# Nanobody substitutions against a Verrucomicrobiota magnesium transporter

The target was a magnesium transporter from Verrucomicrobiota, possibly a single domain of it.

Target sequence: MSLPEDKPHAFVYFITIENASDRTITLLGRKWVIQHADDTHLVVEGDKIVGETPRLPPGEHFSYNSYHVTGVDARAAGCFHGIDELGNKIHVLLAPFDMRVPAT

Starting nanobody (numbered sequentially): QVQLQESGGGLVQPGGSLRLSCAASGTPISDSTPGWYRQAPGKERELVASISKTIMALYAESVEGRFTISRDNVKNTLYLQMNSLKPEDTAMYYCRDRETGSWGQGTQVTVSS

All structures and binding outcomes described here were predicted computationally, and none has been measured.

1. The CDR2 substitutions S52R, L58F and Y59N were predicted to be strongly deleterious relative to the starting nanobody, the first parent. In the parent, S52 lay against target E18, L58 sat among target I25, I90 and V92, and Y59 covered target L93. The candidate could not be placed reliably. Crowding of the hydrophobic patch by phenylalanine was one possible cause.

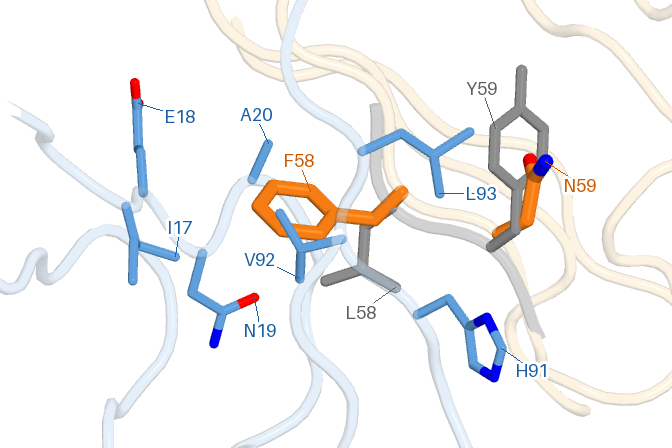
L58F and Y59N overlaid on the parent's pose near target A20, H91, V92 and L93, with old side chains gray, new ones orange and target residues blue. In every panel, a dashed line is a polar contact in that particular model; a bond that most other predictions lack is treated as absent in the text.

2. M56T in CDR2, with R96K and N98 in place of R98 (R98N) in CDR3, was expected to enhance affinity, and this candidate became the parent. Threonine kept methionine's contact with target L94 but gave up target I17 and V92, while lysine preserved the salt bridge to target D22. Binder N98 and S50 both gained hydrogen bonds to the backbone of target A20. Better polar pairing with this loop may have outweighed the lost packing.

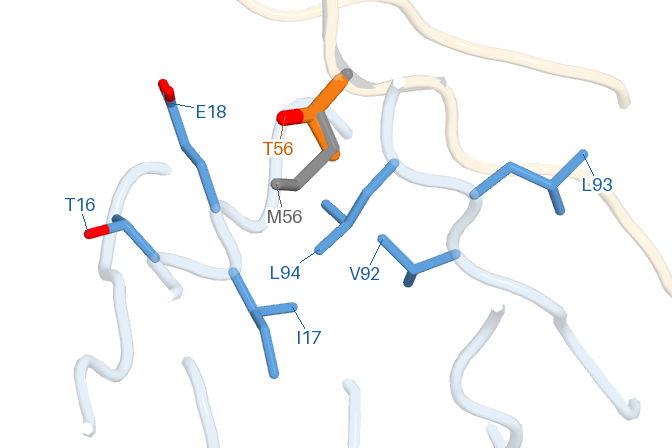
M56T beside target I17, V92 and L94.

3. The candidate carrying I51K, K53E and T56D greatly underperformed in silico. In the parent's CDR2, I51 and K53 only grazed target A20 and E18, respectively, and T56 rested on target L94. No dependable binding mode emerged. The added carboxylates may have been poorly suited to a surface that was both acidic and hydrophobic.

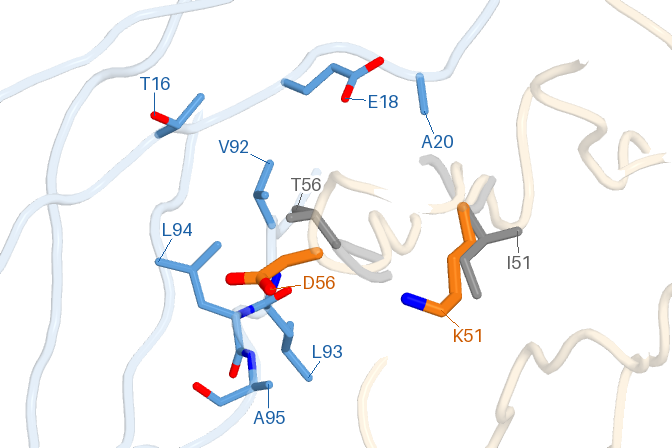
T56D and I51K overlaid on the parent's pose near target E18, A20 and L94.

4. Together, L58I, Y59L and K96R were predicted to be neutral, and the parent was kept. Binder I58 exchanged target I25 for N19 while holding target I90 and V92. Leucine at binder position 59 retained tyrosine's backbone hydrogen bond to target H91 and its packing on target L93. Binder R96 still touched target D22, but without a salt bridge, so small gains and losses may have cancelled.

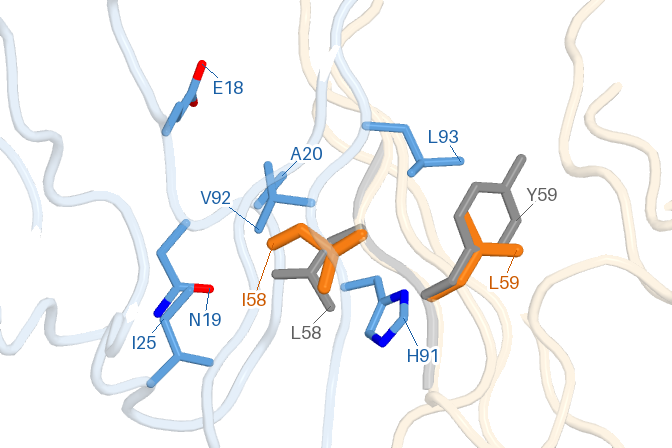
L58I and Y59L among target N19, I25, H91, V92 and L93.

5. I51H, S52T and L58V, all in CDR2, were predicted to destabilize the complex severely. Binder position 51 remained marginal, and T52 added target A20 to serine's contact with target E18. The shorter V58 kept target I90 and V92 but no longer reached target I25. An underfilled patch may have contributed, although these modest changes did not explain so large a loss.

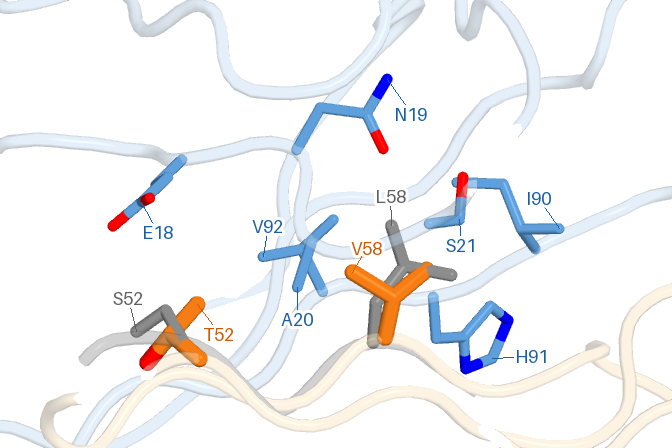
L58V and S52T near target E18, A20, I90 and V92.

6. The pair T56F and Y59G was expected to reduce affinity. Phenylalanine extended beyond target L94 to I15, T16, F80 and V92. Glycine kept the backbone bond to target H91 but left no side chain to cover target L93, and binder L58 lost target V92. The broader hydrophobic contact apparently did not compensate, perhaps because glycine also loosened the paired strand.

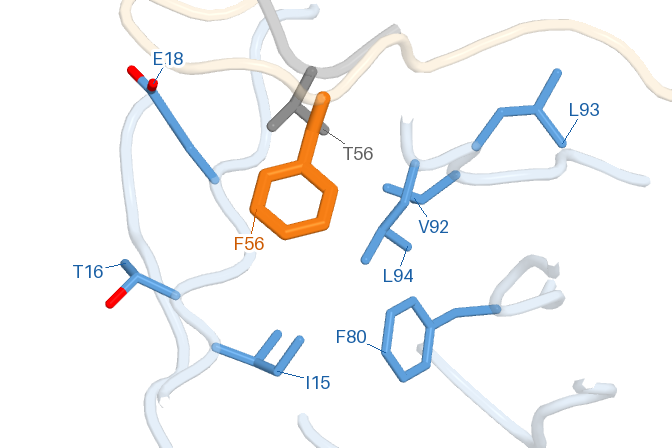
T56F among target I15, T16, F80, V92 and L94.

7. With A57I, K96L and N98E, the nanobody underperformed the parent in silico. Binder position 57 kept its backbone pairing with target L93. In CDR3, leucine touched target D22 but could not form the salt bridge, and glutamate lost asparagine's hydrogen bond to target A20. Removing a positive charge and adding a negative one beside an aspartate was a plausible cause.

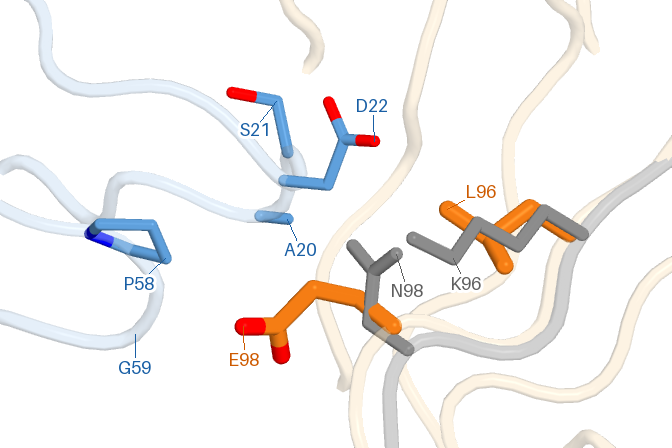
N98E and K96L facing target A20, S21 and D22.

8. I51L, L58G and K96R were predicted to be highly deleterious, and the modelled pose was too uncertain to read contacts from. Binder I51 had been peripheral, and arginine kept the charge with which K96 had engaged target D22. Suspicion therefore fell mainly on L58G, which removed the side chain covering target I25, I90 and V92, although it was not tested alone.

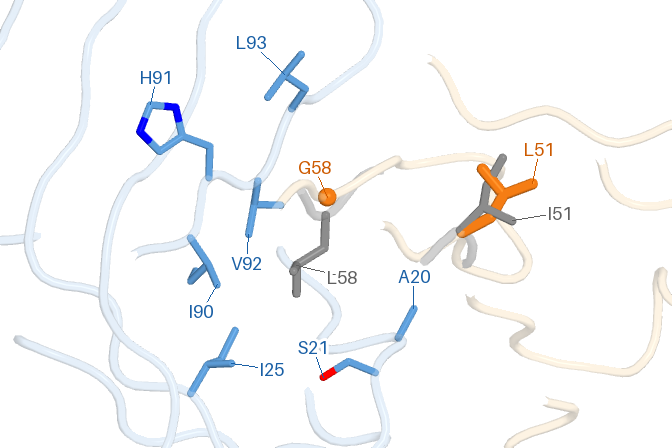
L58G and I51L superimposed on the parent's pose by target A20, I25, I90 and V92.

9. T33N, K53S and K96R, spread across the CDRs, were expected to reduce affinity sharply. In the parent, T33 lay on target A20, K53 brushed target E18, and K96 paired with target D22. The candidate found no convincing orientation. Asparagine may have fitted poorly against the small alanine, but the old contacts offered no firm explanation.

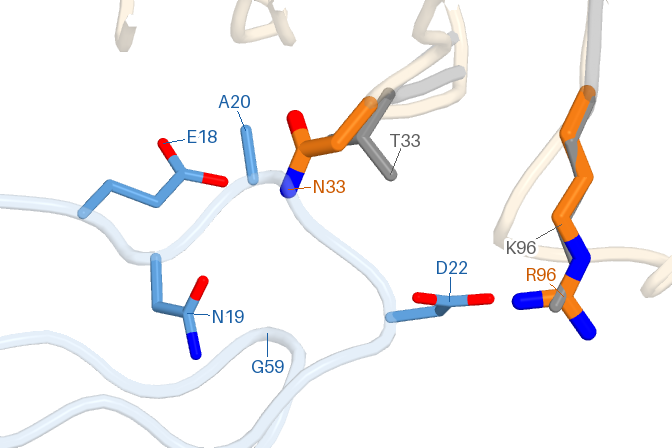
T33N and K96R overlaid on the parent's pose near target A20 and D22.

10. Combining I51V with L58H was predicted to destabilize the complex greatly, and no reliable pose resulted. Valine shortened a side chain that had scarcely reached target A20. Histidine put a polar ring where leucine had met target I25, I90 and V92, which suggested that this patch preferred an aliphatic partner.

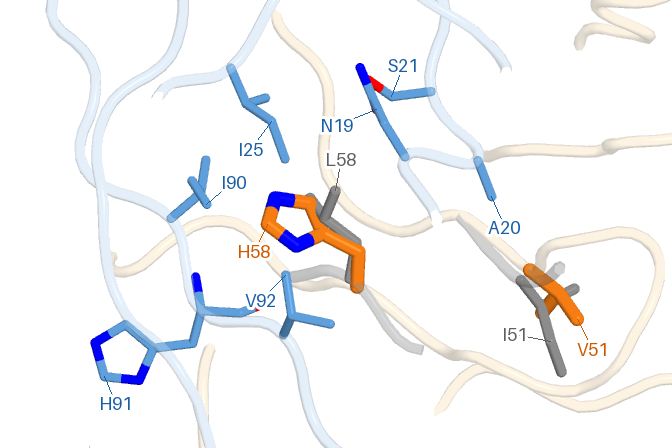
L58H and I51V superimposed on the parent's pose near target A20, I25, I90 and V92.

11. S50T, A57V and N98D performed on a par with the parent in silico and were not carried forward. Binder T50 kept serine's packing on target A20 and S21, and V57 kept the backbone bond to target L93. Binder D98 lost the hydrogen bond to target A20 and brought a like charge near target D22. A new contact between binder I55 and target A95 may have helped offset that cost.

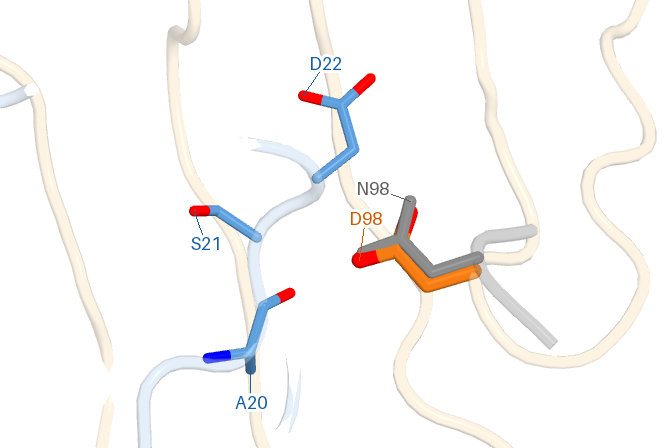
N98D beside target A20, S21 and D22.

12. The CDR3 substitutions K96Y and N98D were predicted to be severely deleterious. They replaced the residues that had formed a salt bridge with target D22 and a hydrogen bond with target A20, and the candidate's placement was uncertain. Since N98D had been tolerated in candidate 11, losing the lysine was the likelier problem, either alone or alongside the new acid.

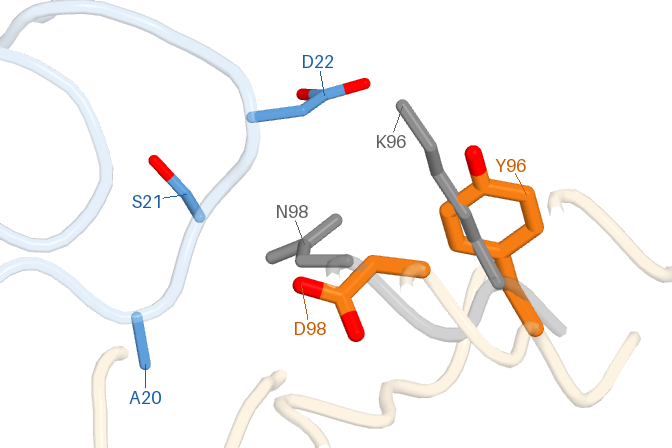
N98D and K96Y overlaid on the parent's pose at target A20, S21 and D22.

13. T33S and L58I together were predicted to stabilize the complex, giving a new parent. Serine kept threonine's contact with target A20, and isoleucine again traded target I25 for N19 while retaining target I90 and V92. Binder T54 gained a hydrogen bond to target E18, whereas binder S50 lost its bond to target A20. L58I had also appeared in a neutral candidate, so neither substitution could take sole credit.

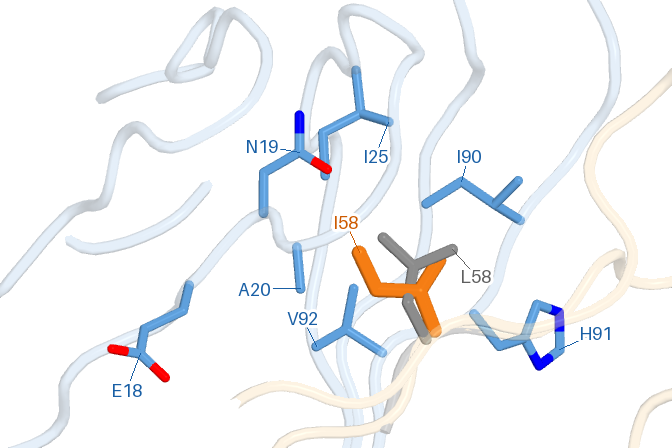
L58I among target N19, I25, I90 and V92.

14. Y59K with N98K underperformed the new parent in silico. Binder K59 preserved tyrosine's contacts with target H91 and L93. Binder K98 stretched toward target P58 and G59, giving up asparagine's hydrogen bonds to the backbone of target A20 and S21. It made no salt bridge to target D22, so the added charge apparently did not repay the lost bonds.

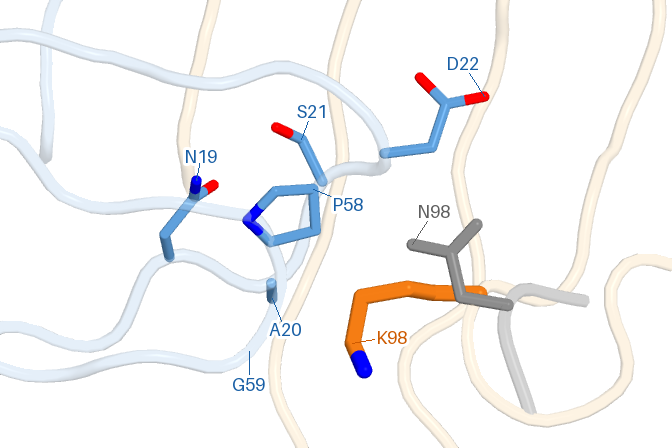
N98K near target A20, S21, D22, P58 and G59.

15. The adjacent substitutions T56H and A57L were expected to reduce affinity. Histidine stayed on target L94 and added a hydrogen bond to the backbone of target T16, while leucine kept the backbone pairing with target L93. Binder S52 lost its packing against target E18, possibly because the larger histidine shifted CDR2, but the contacts did not clearly account for the result.

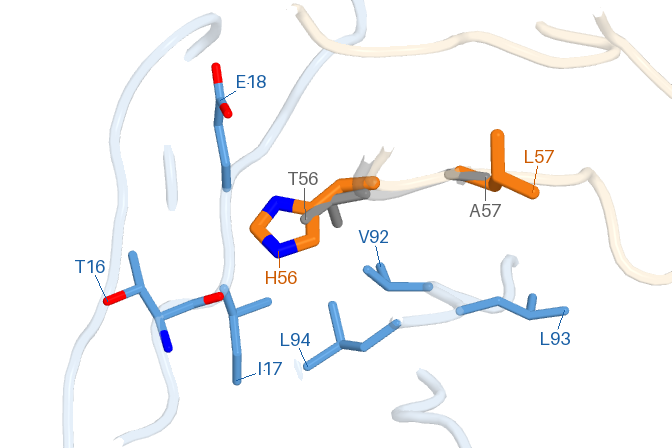
T56H and A57L beside target T16, E18, L93 and L94.

16. S50I, T54N and Y59T were predicted to destabilize the complex markedly. In the parent, S50 sat against target A20 and S21, T54 bonded to target E18, and Y59 lay along target H91 and L93. No trustworthy pose was obtained. Threonine had been tolerated at binder position 50, so isoleucine may have been too bulky or nonpolar there, though the other substitutions could have shared the blame.

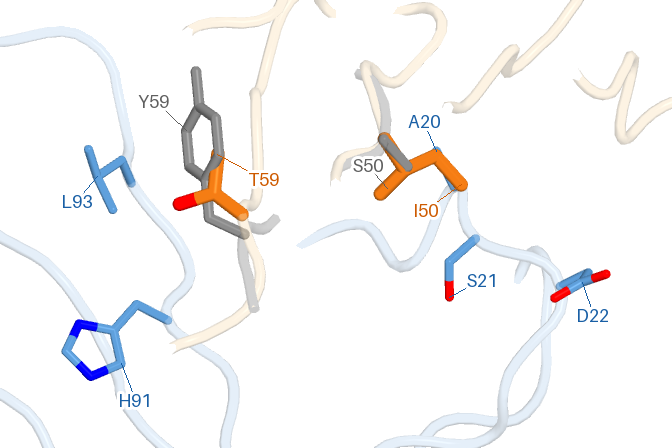
S50I and Y59T superimposed on the parent's pose by target A20, S21, H91 and L93.

17. The combination of I51V, T54V and Y59F was predicted to be deleterious. Binder position 51 stayed peripheral, and phenylalanine reproduced tyrosine's contacts. Binder V54, similar to threonine in shape but lacking its hydroxyl, made no lasting contact with the target, and binder S52 also lost its hydrogen bond to target E18. Leaving that glutamate without these partners was the most plausible cost.

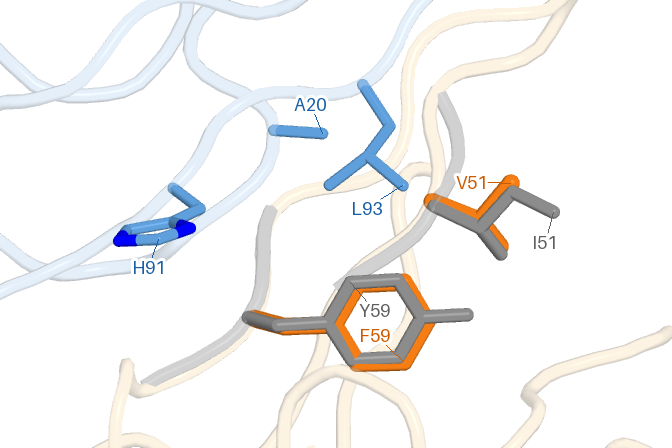
Y59F and I51V near target A20, H91 and L93.

18. A candidate with T54R, I55G and A57L outperformed the parent in silico and replaced it. Where threonine had engaged only target E18, arginine lay across target T16 and E18, with a backbone hydrogen bond to the latter. Leucine added side-chain packing to alanine's backbone pairing with target L93. Glycine hardly touched the target but may have eased the CDR2 turn. A57L had been part of an underperforming pair in candidate 15, so any benefit from it may have depended on its neighbours.

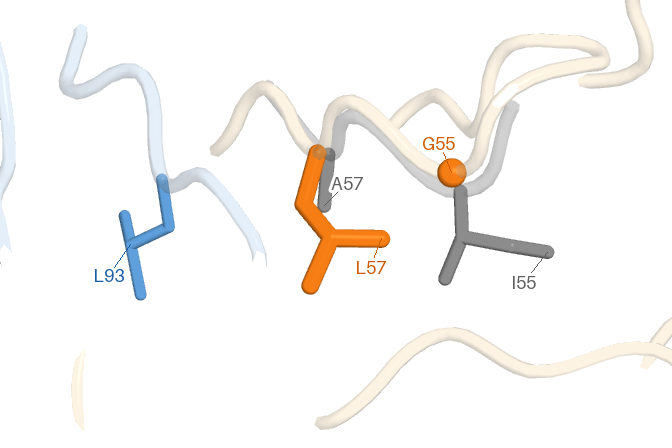
A57L and I55G beside target L93.

19. S30R in CDR1 and T100S in CDR3 were predicted to be neutral, leaving the parent in place. Neither position made persistent contact with the target before or after, which was consistent with both lying outside the interface.

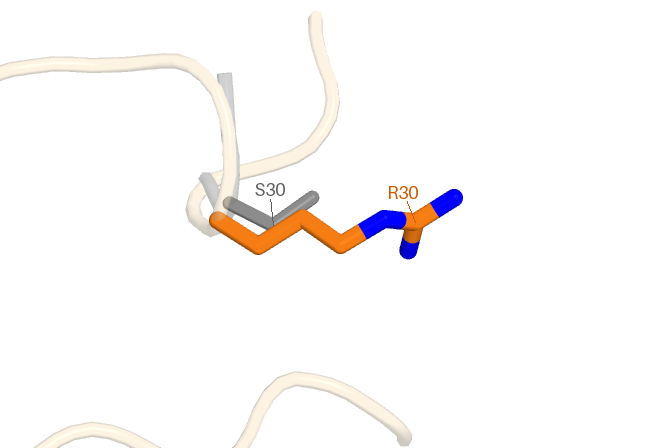
S30R, with no target residue near enough to be drawn.

Candidate 18 was the best design overall and far outperformed the starting nanobody in silico, with a confidently predicted interface. It carried T33S, T54R, I55G, M56T, A57L, L58I, R96K and R98N.

Final nanobody: QVQLQESGGGLVQPGGSLRLSCAASGTPISDSSPGWYRQAPGKERELVASISKRGTLIYAESVEGRFTISRDNVKNTLYLQMNSLKPEDTAMYYCKDNETGSWGQGTQVTVSS

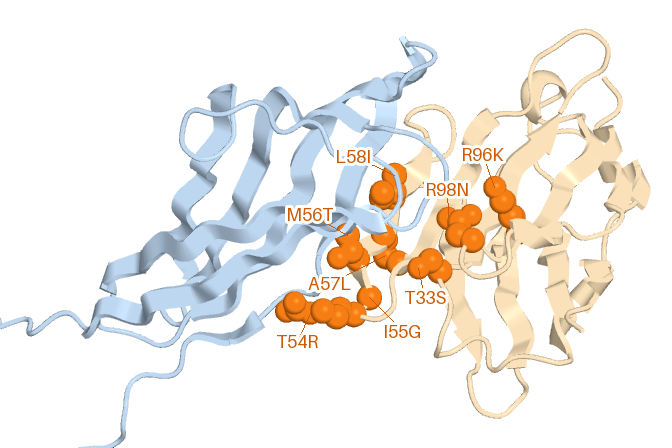
The final complex, with the target pale blue, the nanobody pale orange and side chains that differ from the start as orange spheres.

The predictions favored a binder that paired its backbone with the target's K89–L93 strand through binder positions 57, 59 and 61. Along that strand, they preferred leucine or isoleucine at binder position 58 against target I90 and V92, and a side chain at binder position 59 able to cover target L93. Every candidate with a smaller or ring-bearing residue at position 58 fared far worse. The best design also placed L57 on target L93 and a compact T56 on target L94, while its polar S52 and R54 engaged target E18.

At the target's A20–R23 loop, the predictions favored small hydroxyl-bearing residues at binder positions 33 and 50, lysine at 96 opposite target D22, and asparagine at 98 to bond with the loop backbone. The binder's framework residues Y37, R45 and L47 supported the same loop. They disfavored candidates that lost the positive charge at binder position 96, put a ring or an acid at 56, or removed hydrogen-bonding partners from target E18. Because substitutions were always tested in groups, these preferences for individual positions remained inferences.